Side-chain swaps in a nanobody against an anti-sigma factor antagonist

The target, an anti-sigma factor antagonist from Thermomonosporaceae (possibly one domain of it): MRQLTLTTRGRDGCAVISLRGELDIASADDLRRHLHAARRTHGDHLVLDLDDLEFMDSHGLSVIIGCHKAVTAGAGSLALTGARPIVRRTLQITGLDRRLSLYDTVEEATASTARTARTAPAPAPPAGEAATRPEATPA

The starting nanobody, numbered sequentially along its chain: QVQLVESGGGLVQAGGSLRLSCAASGSISSFINIGWYRQAPGKQRELVAAIVANVYIKYADSVKGRFTLSRDNAKNTVYLQMNSLKPEDTAVYYCNVMSGDIYWGQGTQVTVSS

Here is the predicted structure of the unmutated complex.
Amino acid sequence: MRQLTLTTRGRDGCAVISLRGELDIASADDLRRHLHAARRTHGDHLVLDLDDLEFMDSHGLSVIIGCHKAVTAGAGSLALTGARPIVRRTLQITGLDRRLSLYDTVEEATASTARTARTAPAPAPPAGEAATRPEATPA
Amino acid sequence: QVQLVESGGGLVQAGGSLRLSCAASGSISSFINIGWYRQAPGKQRELVAAIVANVYIKYADSVKGRFTLSRDNAKNTVYLQMNSLKPEDTAVYYCNVMSGDIYWGQGTQVTVSS
């Protein structure tokens, strides 16, 4: 039960990633790789469904923060849904509940993200003019 | 900037006990997650015990009932009491905190001999 299980599905222009189990130092890289693959397949509008996530430590938080920075640098978005009480308290104490888009349900998150996706994203900058992103682990 | 100072590691026979300490250069009540991780040679670093959200203590299944995490806010110190030690507990033990950024101690060696 302590393993992290990840699934991704496309919905309304978003990648919806469901997390089940525990997100800690042992599973954080799995999440990072999974998010990277989801972005390649579905674009940079992501919804993380935390309804079945039982625990998250600072390493899991770091992946989520890094992913948020990566997608918002390119006019994408990251929303979180369904955090259980212990995970929700972790988000509240870190202040991330105020910096990230939190919803109660995947439906609410995808509806909000779909509205954002219909506004055209900014074009990718040319390679020679790209603003240097801060060194961070991409999702 | 948070500085972490670990102590209490050493060599002990199986069945013995050690107490690790991690002193922080700030109020530990303001840290979000504070705890202990370990890494055995050739293995991935793993969670041992952590205070989460200032309320909940999470233990790895392999140490439940044997290890006890506690804190002394007045001394800004977190302790890991390790009882009934086994050779498989041999590892470098690292203190870790999150306070905006993630900070690691330098590690303290715990060696459990048969």

All structures and binding outcomes here are computed, and none has been checked by experiment.

1. Binder Ile32 in CDR1 rests on the target's Ile93 and Thr94, and Ile102 in CDR3 on the target's Ser58 and His59. Do Ile32Leu and Ile102Leu weaken or strengthen predicted binding? Neither; it holds steady. Both leucines keep those contacts, and Leu32 adds the target's Thr90. Such similar side chains probably do similar work. The starting design remains the parent.

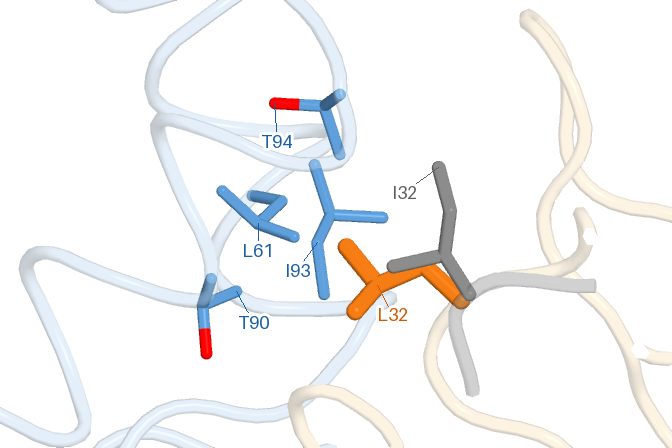
Ile32Leu near target Thr90, Ile93 and Thr94, with the old side chain gray, the new one orange and the target's residues blue. Throughout, dashed lines are the polar contacts of just the one model drawn; the description keeps to bonds found in a majority of the models.

2. Binder Asn54 in CDR2 grazes the target's Ile93, while Met98 in CDR3 lies against the target's Ser58 and Leu61. Do Asn54Leu and Met98His strengthen or weaken the modelled complex? They strengthen it, and this variant becomes the parent. Leu54 settles against Ile93. His98 gives up Leu61 but hydrogen-bonds to Ser58, as binder Asn33 now does, while binder Asn96 moves its bond from Ser58 to the target's His59. Nonpolar packing and polar pairing may both contribute.

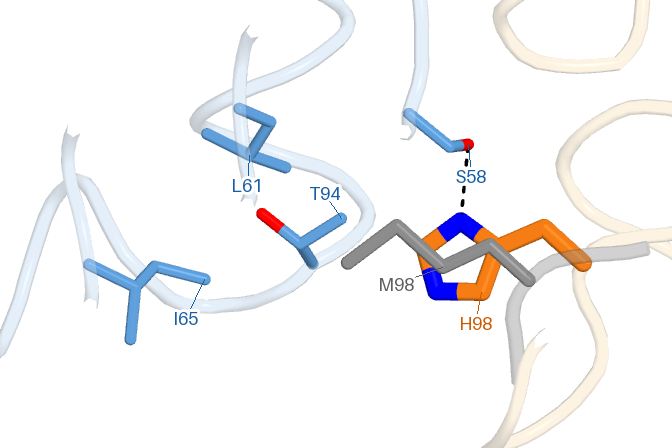
Met98His near target Ser58 and Leu61.

3. Binder Asn33 in CDR1 hydrogen-bonds to the target's Ser58, and Lys58 in CDR2 forms a salt bridge with the target's Glu22 beside Phe55. Do Asn33Val and Lys58Phe help, hurt or leave predicted binding alone? They hurt badly. No reliable pose emerges, plausibly because neither new side chain can make those polar links.

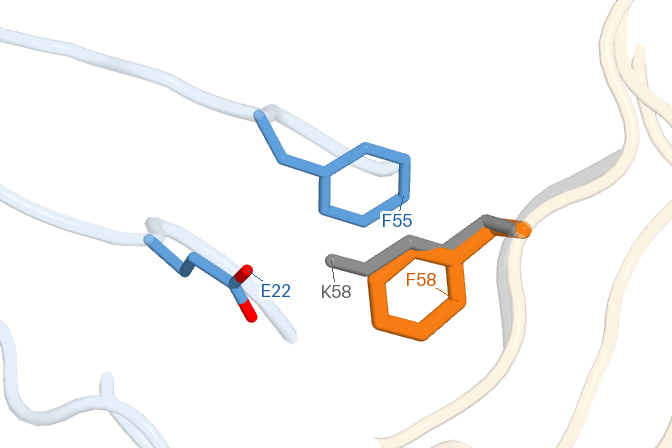
Lys58Phe, overlaid on the parent's pose, near target Glu22 and Phe55.

4. Binder Ile32 touches the target's Ile93 and Thr94, next to Asn33 with its bond to the target's Ser58. Should Ile32Val and Asn33Gln be expected to boost binding? Yes, a large boost is predicted, and both carry forward. Val32 keeps only Thr94, but Gln33 bonds to both the side chain and backbone of Ser58. Glutamine's longer reach is an appealing explanation, though valine's share cannot be separated.

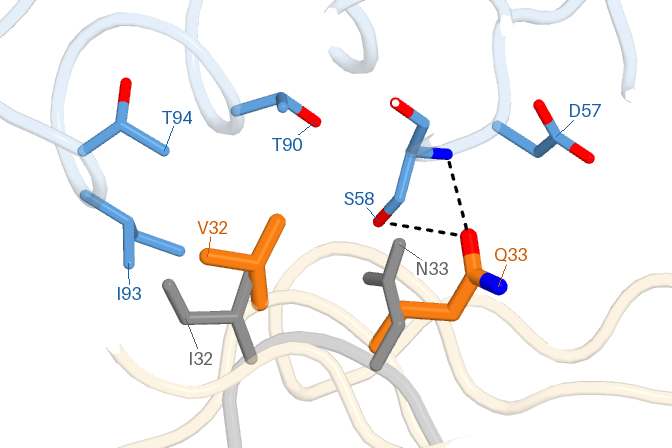
Ile32Val and Asn33Gln near target Ser58, Ile93 and Thr94.

5. Binder Gln33 and His98 both hydrogen-bond to the target's Ser58. Do Gln33Asn and His98Met make the binder stickier in the model? No, far less sticky. Both residues merely lean on Ser58, and Met98 also reaches the target's Leu61. That packing apparently cannot replace the lost hydrogen bonds.

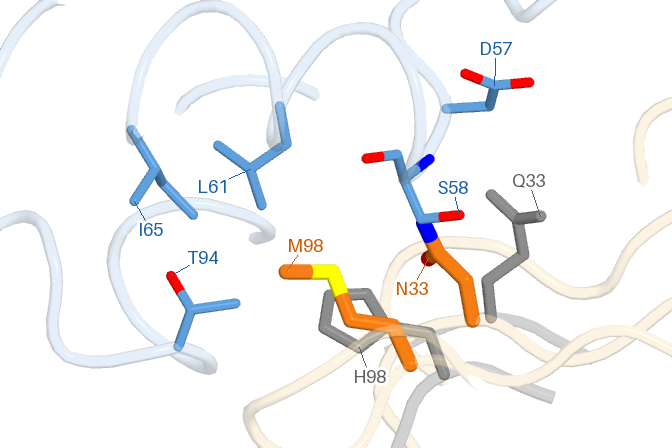
Gln33Asn and His98Met near target Ser58 and Leu61.

6. Binder Val55 in CDR2 has no lasting target contact, and Asn96 in CDR3 now only brushes the target's His59. Do Val55Thr and Asn96Asp weaken or strengthen predicted binding? They strengthen it, giving a new parent. Thr55 grazes the target's Arg89, and Asp96 hydrogen-bonds to His59. A carboxylate suits a histidine's NH group, so that bond may account for the gain.

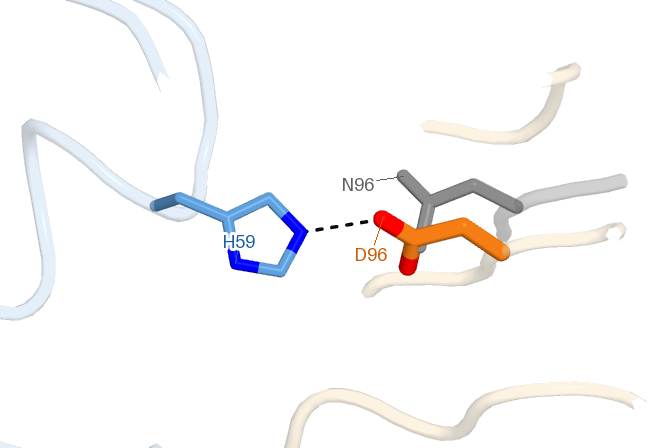
Asn96Asp near target His59.

7. Binder Leu54 rests on the target's Ile93, and Asp96 bonds to the target's His59. Do Leu54Gly and Asp96Tyr strengthen or weaken the modelled complex? They weaken it severely, and the parent stays. No dependable pose is found. Glycine has no side chain to offer Ile93, and tyrosine may be too bulky beside His59.

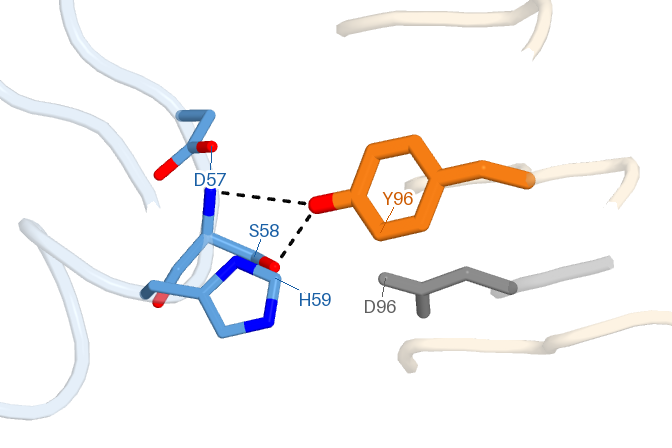
Asp96Tyr near target Asp57, Ser58 and His59.

8. Binder Val32 touches the target's Thr94, and Ile102 the target's Ser58, His59 and Pro134. Are Val32Leu and Ile102Glu predicted to help, hurt or be neutral? They hurt. Leu32 adds Thr90 and Ile93, and Glu102 hydrogen-bonds to Ser58 and His59, but the Pro134 contact and binder His98's bond to Ser58 disappear. Glutamate may be competing with an existing partner for that serine.

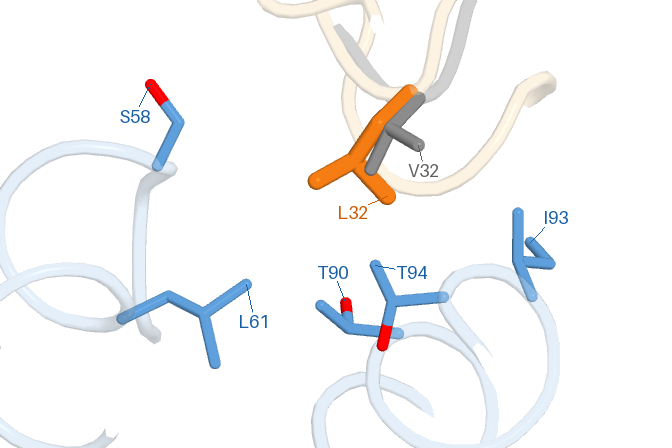
Val32Leu near target Thr90, Ile93 and Thr94.

9. Binder Leu54 meets the target's Ile93, and Ile102 the target's Ser58, His59 and Pro134. Should Leu54Phe and Ile102Phe be expected to boost binding? No, expect a steep decline. Phe54 keeps Ile93, and Phe102 trades Pro134 for the target's Ser62. The contacts explain little, though one or both rings may fit awkwardly.

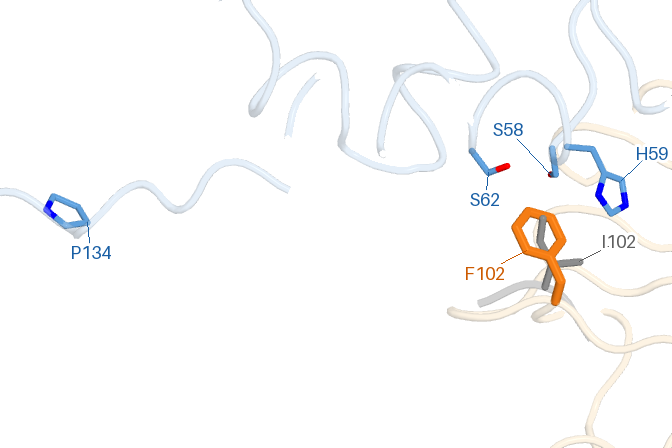
Ile102Phe near target Ser58, His59, Ser62 and Pro134.

10. Binder Thr55 skims the target's Arg89, and Asp96 bonds to the target's His59. Do Thr55Ser and Asp96Asn make the binder stickier in the model? No, about equally sticky, so the parent is kept. Both contacts survive, suggesting that the His59 bond does not need a negative charge.

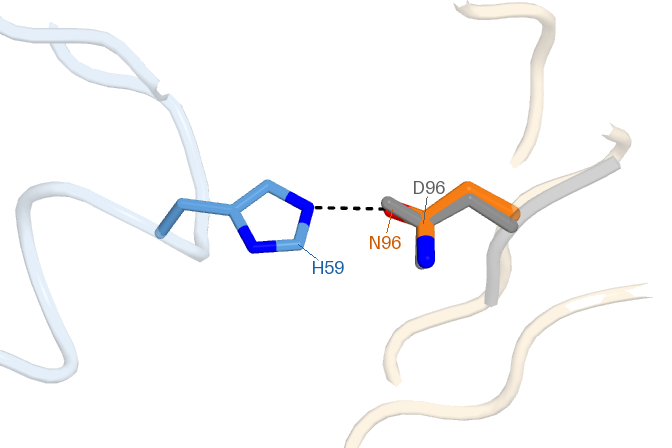
Asp96Asn near target His59.

11. Binder Ala53 in CDR2 lies against the target's Arg89 and bonds to it through the backbone, while Ile102 touches the target's Ser58, His59 and Pro134. Do Ala53Gly and Ile102Leu weaken or strengthen predicted binding? They weaken it greatly. Gly53 loses the bond and most of the packing, and Leu102 loses Pro134. Binder Leu54 also leaves the target's Ile93, and Gln33 drops a bond to Ser58. Glycine's flexibility may loosen CDR2.

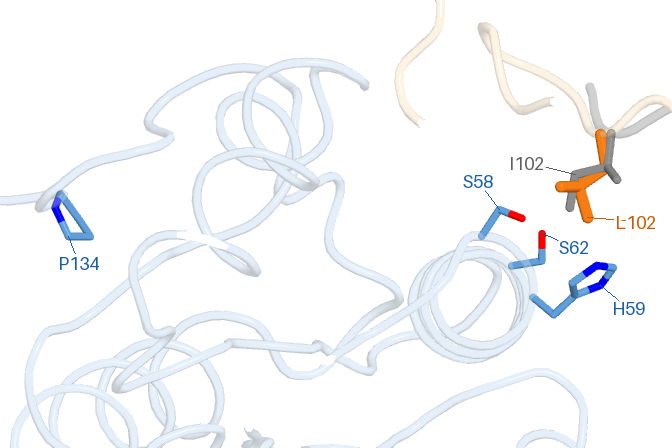
Ile102Leu near target Ser58, His59 and Pro134.

12. Binder Leu54 sits on the target's Ile93, and Ile102 on the target's Ser58, His59 and Pro134. Do Leu54Lys and Ile102Leu strengthen or weaken the modelled complex? They do neither, and the parent stands. Lys54 still meets Ile93, probably through its hydrocarbon stem, and Leu102 keeps Ser58 and His59. The target's Arg2 loses its salt bridge to binder Asp61 but also escapes two nearby binder lysines, changes that may offset each other.

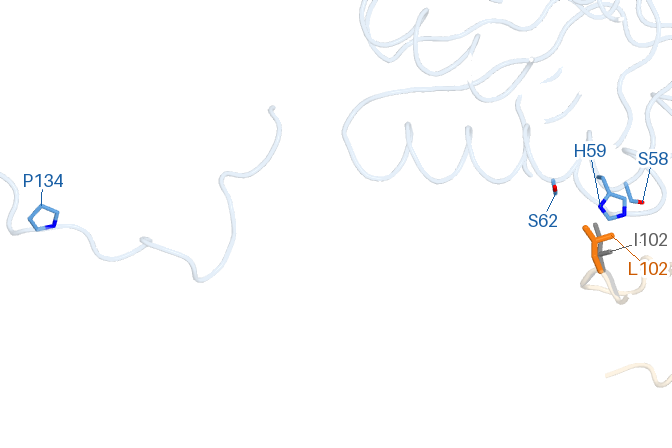
Ile102Leu beside target Ser58, His59, Ser62 and Pro134.

13. Binder Ala53 holds the target's Arg89, and His98 bonds to the target's Ser58. Do Ala53Gly and His98Ser help, hurt or leave predicted binding alone? They hurt a great deal. Both smaller residues only graze the target, and their hydrogen bonds vanish, along with the salt bridge to the target's Arg2. Shrinking them probably leaves two patches poorly filled.

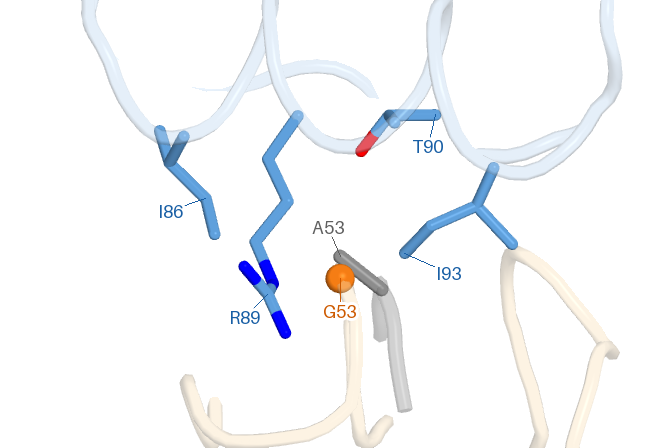
Ala53Gly near target Ile86, Arg89, Thr90 and Ile93.

14. Binder Ala53 nestles against the target's Arg89, while Asp101 in CDR3 brushes the target's Arg133 and Pro134. Should Ala53Asp and Asp101Thr be expected to boost binding? No, expect a sharp decline. Asp53 forms a salt bridge with Arg89 but loses the backbone bond, and Thr101 makes no lasting contact. The pose shifts, taking binder Val32 off the target's Thr94 and Val52 off the target's Phe55. The bridge seems to come at the expense of overall fit.

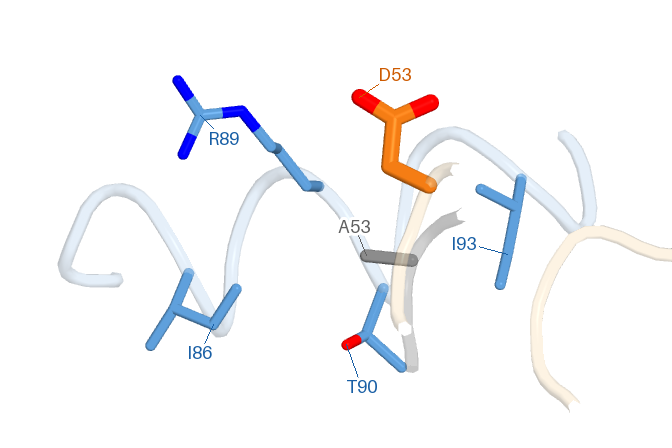
Ala53Asp near target Ile86, Arg89, Thr90 and Ile93.

15. Binder Leu54 contacts the target's Ile93, and Ile102 the target's Ser58, His59 and Pro134. Do Leu54Arg and Ile102Ala make the binder stickier in the model? No, much less sticky. Arg54 keeps Ile93, but Ala102 scarcely reaches His59. Binder His98 loses its bond to Ser58, and Ala53 its bond to the target's Arg89. Alanine may be too small, or arginine may unsettle CDR2.

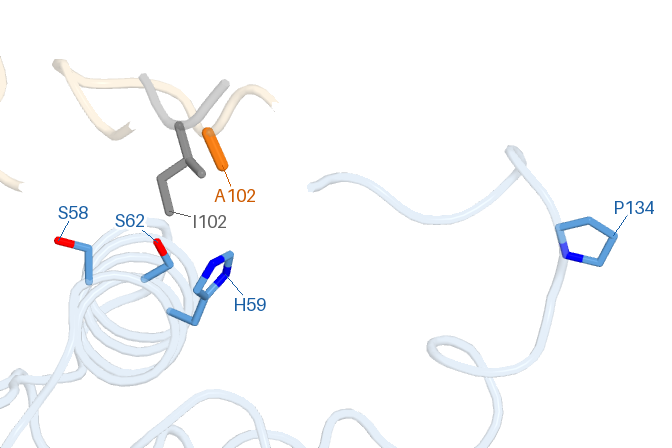
Ile102Ala near target Ser58, His59 and Pro134.

16. Binder Gln33 touches the target's Asp57 and bonds to Ser58, while binder Lys58 pairs with the target's Glu22 near Phe55 and the like-charged Arg2. Do Gln33Leu and Lys58Phe weaken or strengthen predicted binding? They weaken it drastically. No trustworthy pose remains. Removing both polar anchors probably outweighs any relief from repulsion.

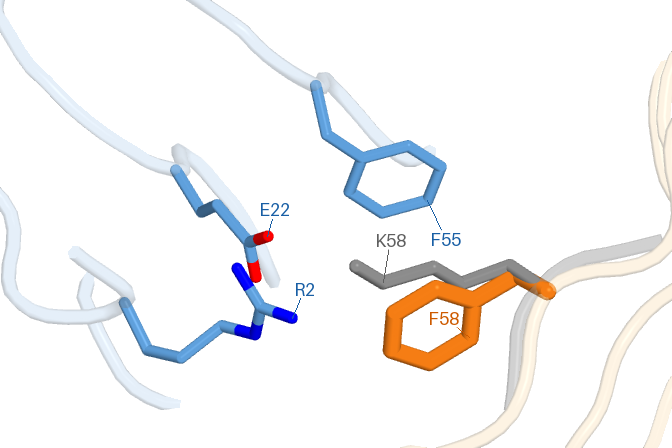
Lys58Phe, overlaid on the parent's pose, near target Arg2, Glu22 and Phe55.

17. Binder Gln33 bonds to the side chain and backbone of the target's Ser58, and His98 bonds to the same serine. Do Gln33His and His98Thr strengthen or weaken the modelled complex? They weaken it markedly. Both still bond to Ser58, but the link to its backbone goes, as does binder Ala53's bond to the target's Arg89. Exact geometry seems to matter beyond polarity alone.

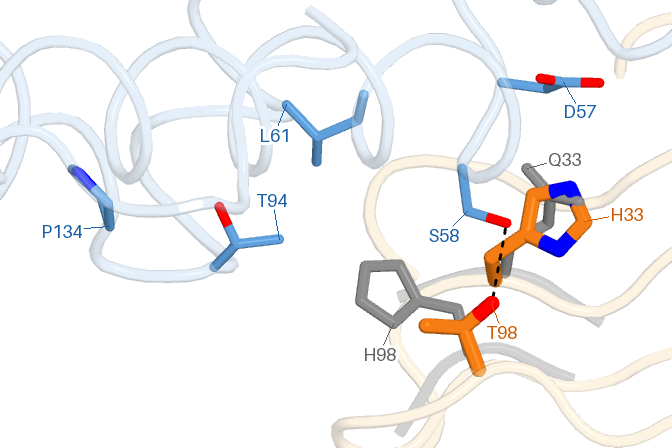
Gln33His and His98Thr near target Asp57 and Ser58.

18. Binder Asp101 grazes the target's Arg133 and Pro134, and Ile102 lies on the target's Ser58, His59 and Pro134. Are Asp101Tyr and Ile102Leu predicted to help, hurt or be neutral? They hurt considerably. Tyr101 finds no stable partner, Leu102 loses Pro134, and binder His98 loses its bond to Ser58. Since Leu102 appears in two neutral variants, tyrosine is the likelier cause.

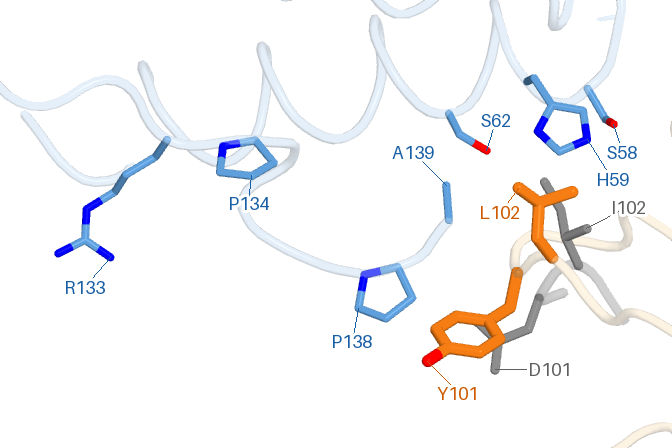
Asp101Tyr and Ile102Leu near target Ser58, His59, Arg133 and Pro134.

The best design is variant 6, carrying Ile32Val, Asn33Gln, Asn54Leu, Val55Thr, Asn96Asp and Met98His. Its interface is modelled with confidence, and its predicted binding is far better than the starting design's.

Final sequence: QVQLVESGGGLVQAGGSLRLSCAASGSISSFVQIGWYRQAPGKQRELVAAIVALTYIKYADSVKGRFTLSRDNAKNTVYLQMNSLKPEDTAVYYCDVHSGDIYWGQGTQVTVSS

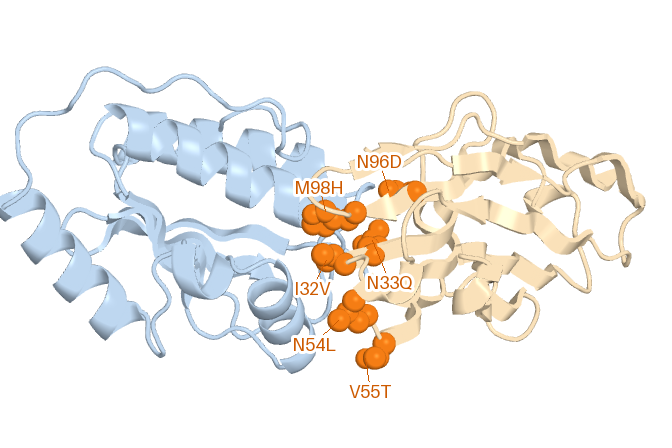
The final complex, with the target pale blue, the binder pale orange and side chains that differ from the start as orange spheres.

The predictions favor well-placed polar partners for the target's Ser58 and His59: binder Gln33 and His98 for the serine, and Asp or Asn at 96 for the histidine. They also favor Val32 against the target's Thr94, Ala53 against Arg89, Leu or Lys at 54 against Ile93, and Ile or Leu at 102 beside Ser58 and His59.

Binder Lys58 is best left paired with the target's Glu22, and Asp101 left in place. The untested binder framework residues Tyr37, Arg45, Leu47 and Trp104 supply packing across the target's Ile25, Phe55 and His59.

The predictions disfavor nonpolar residues at binder positions 33 and 58, Gly or Asp at 53, Gly or Arg at 54, Glu or Ala at 102, and large aromatics at 54, 96, 101 and 102. Because every swap comes paired with another, these single-position preferences are inferences. Across the variants, a new contact tends not to pay when it displaces a hydrogen bond to the target's Ser58 or Arg89.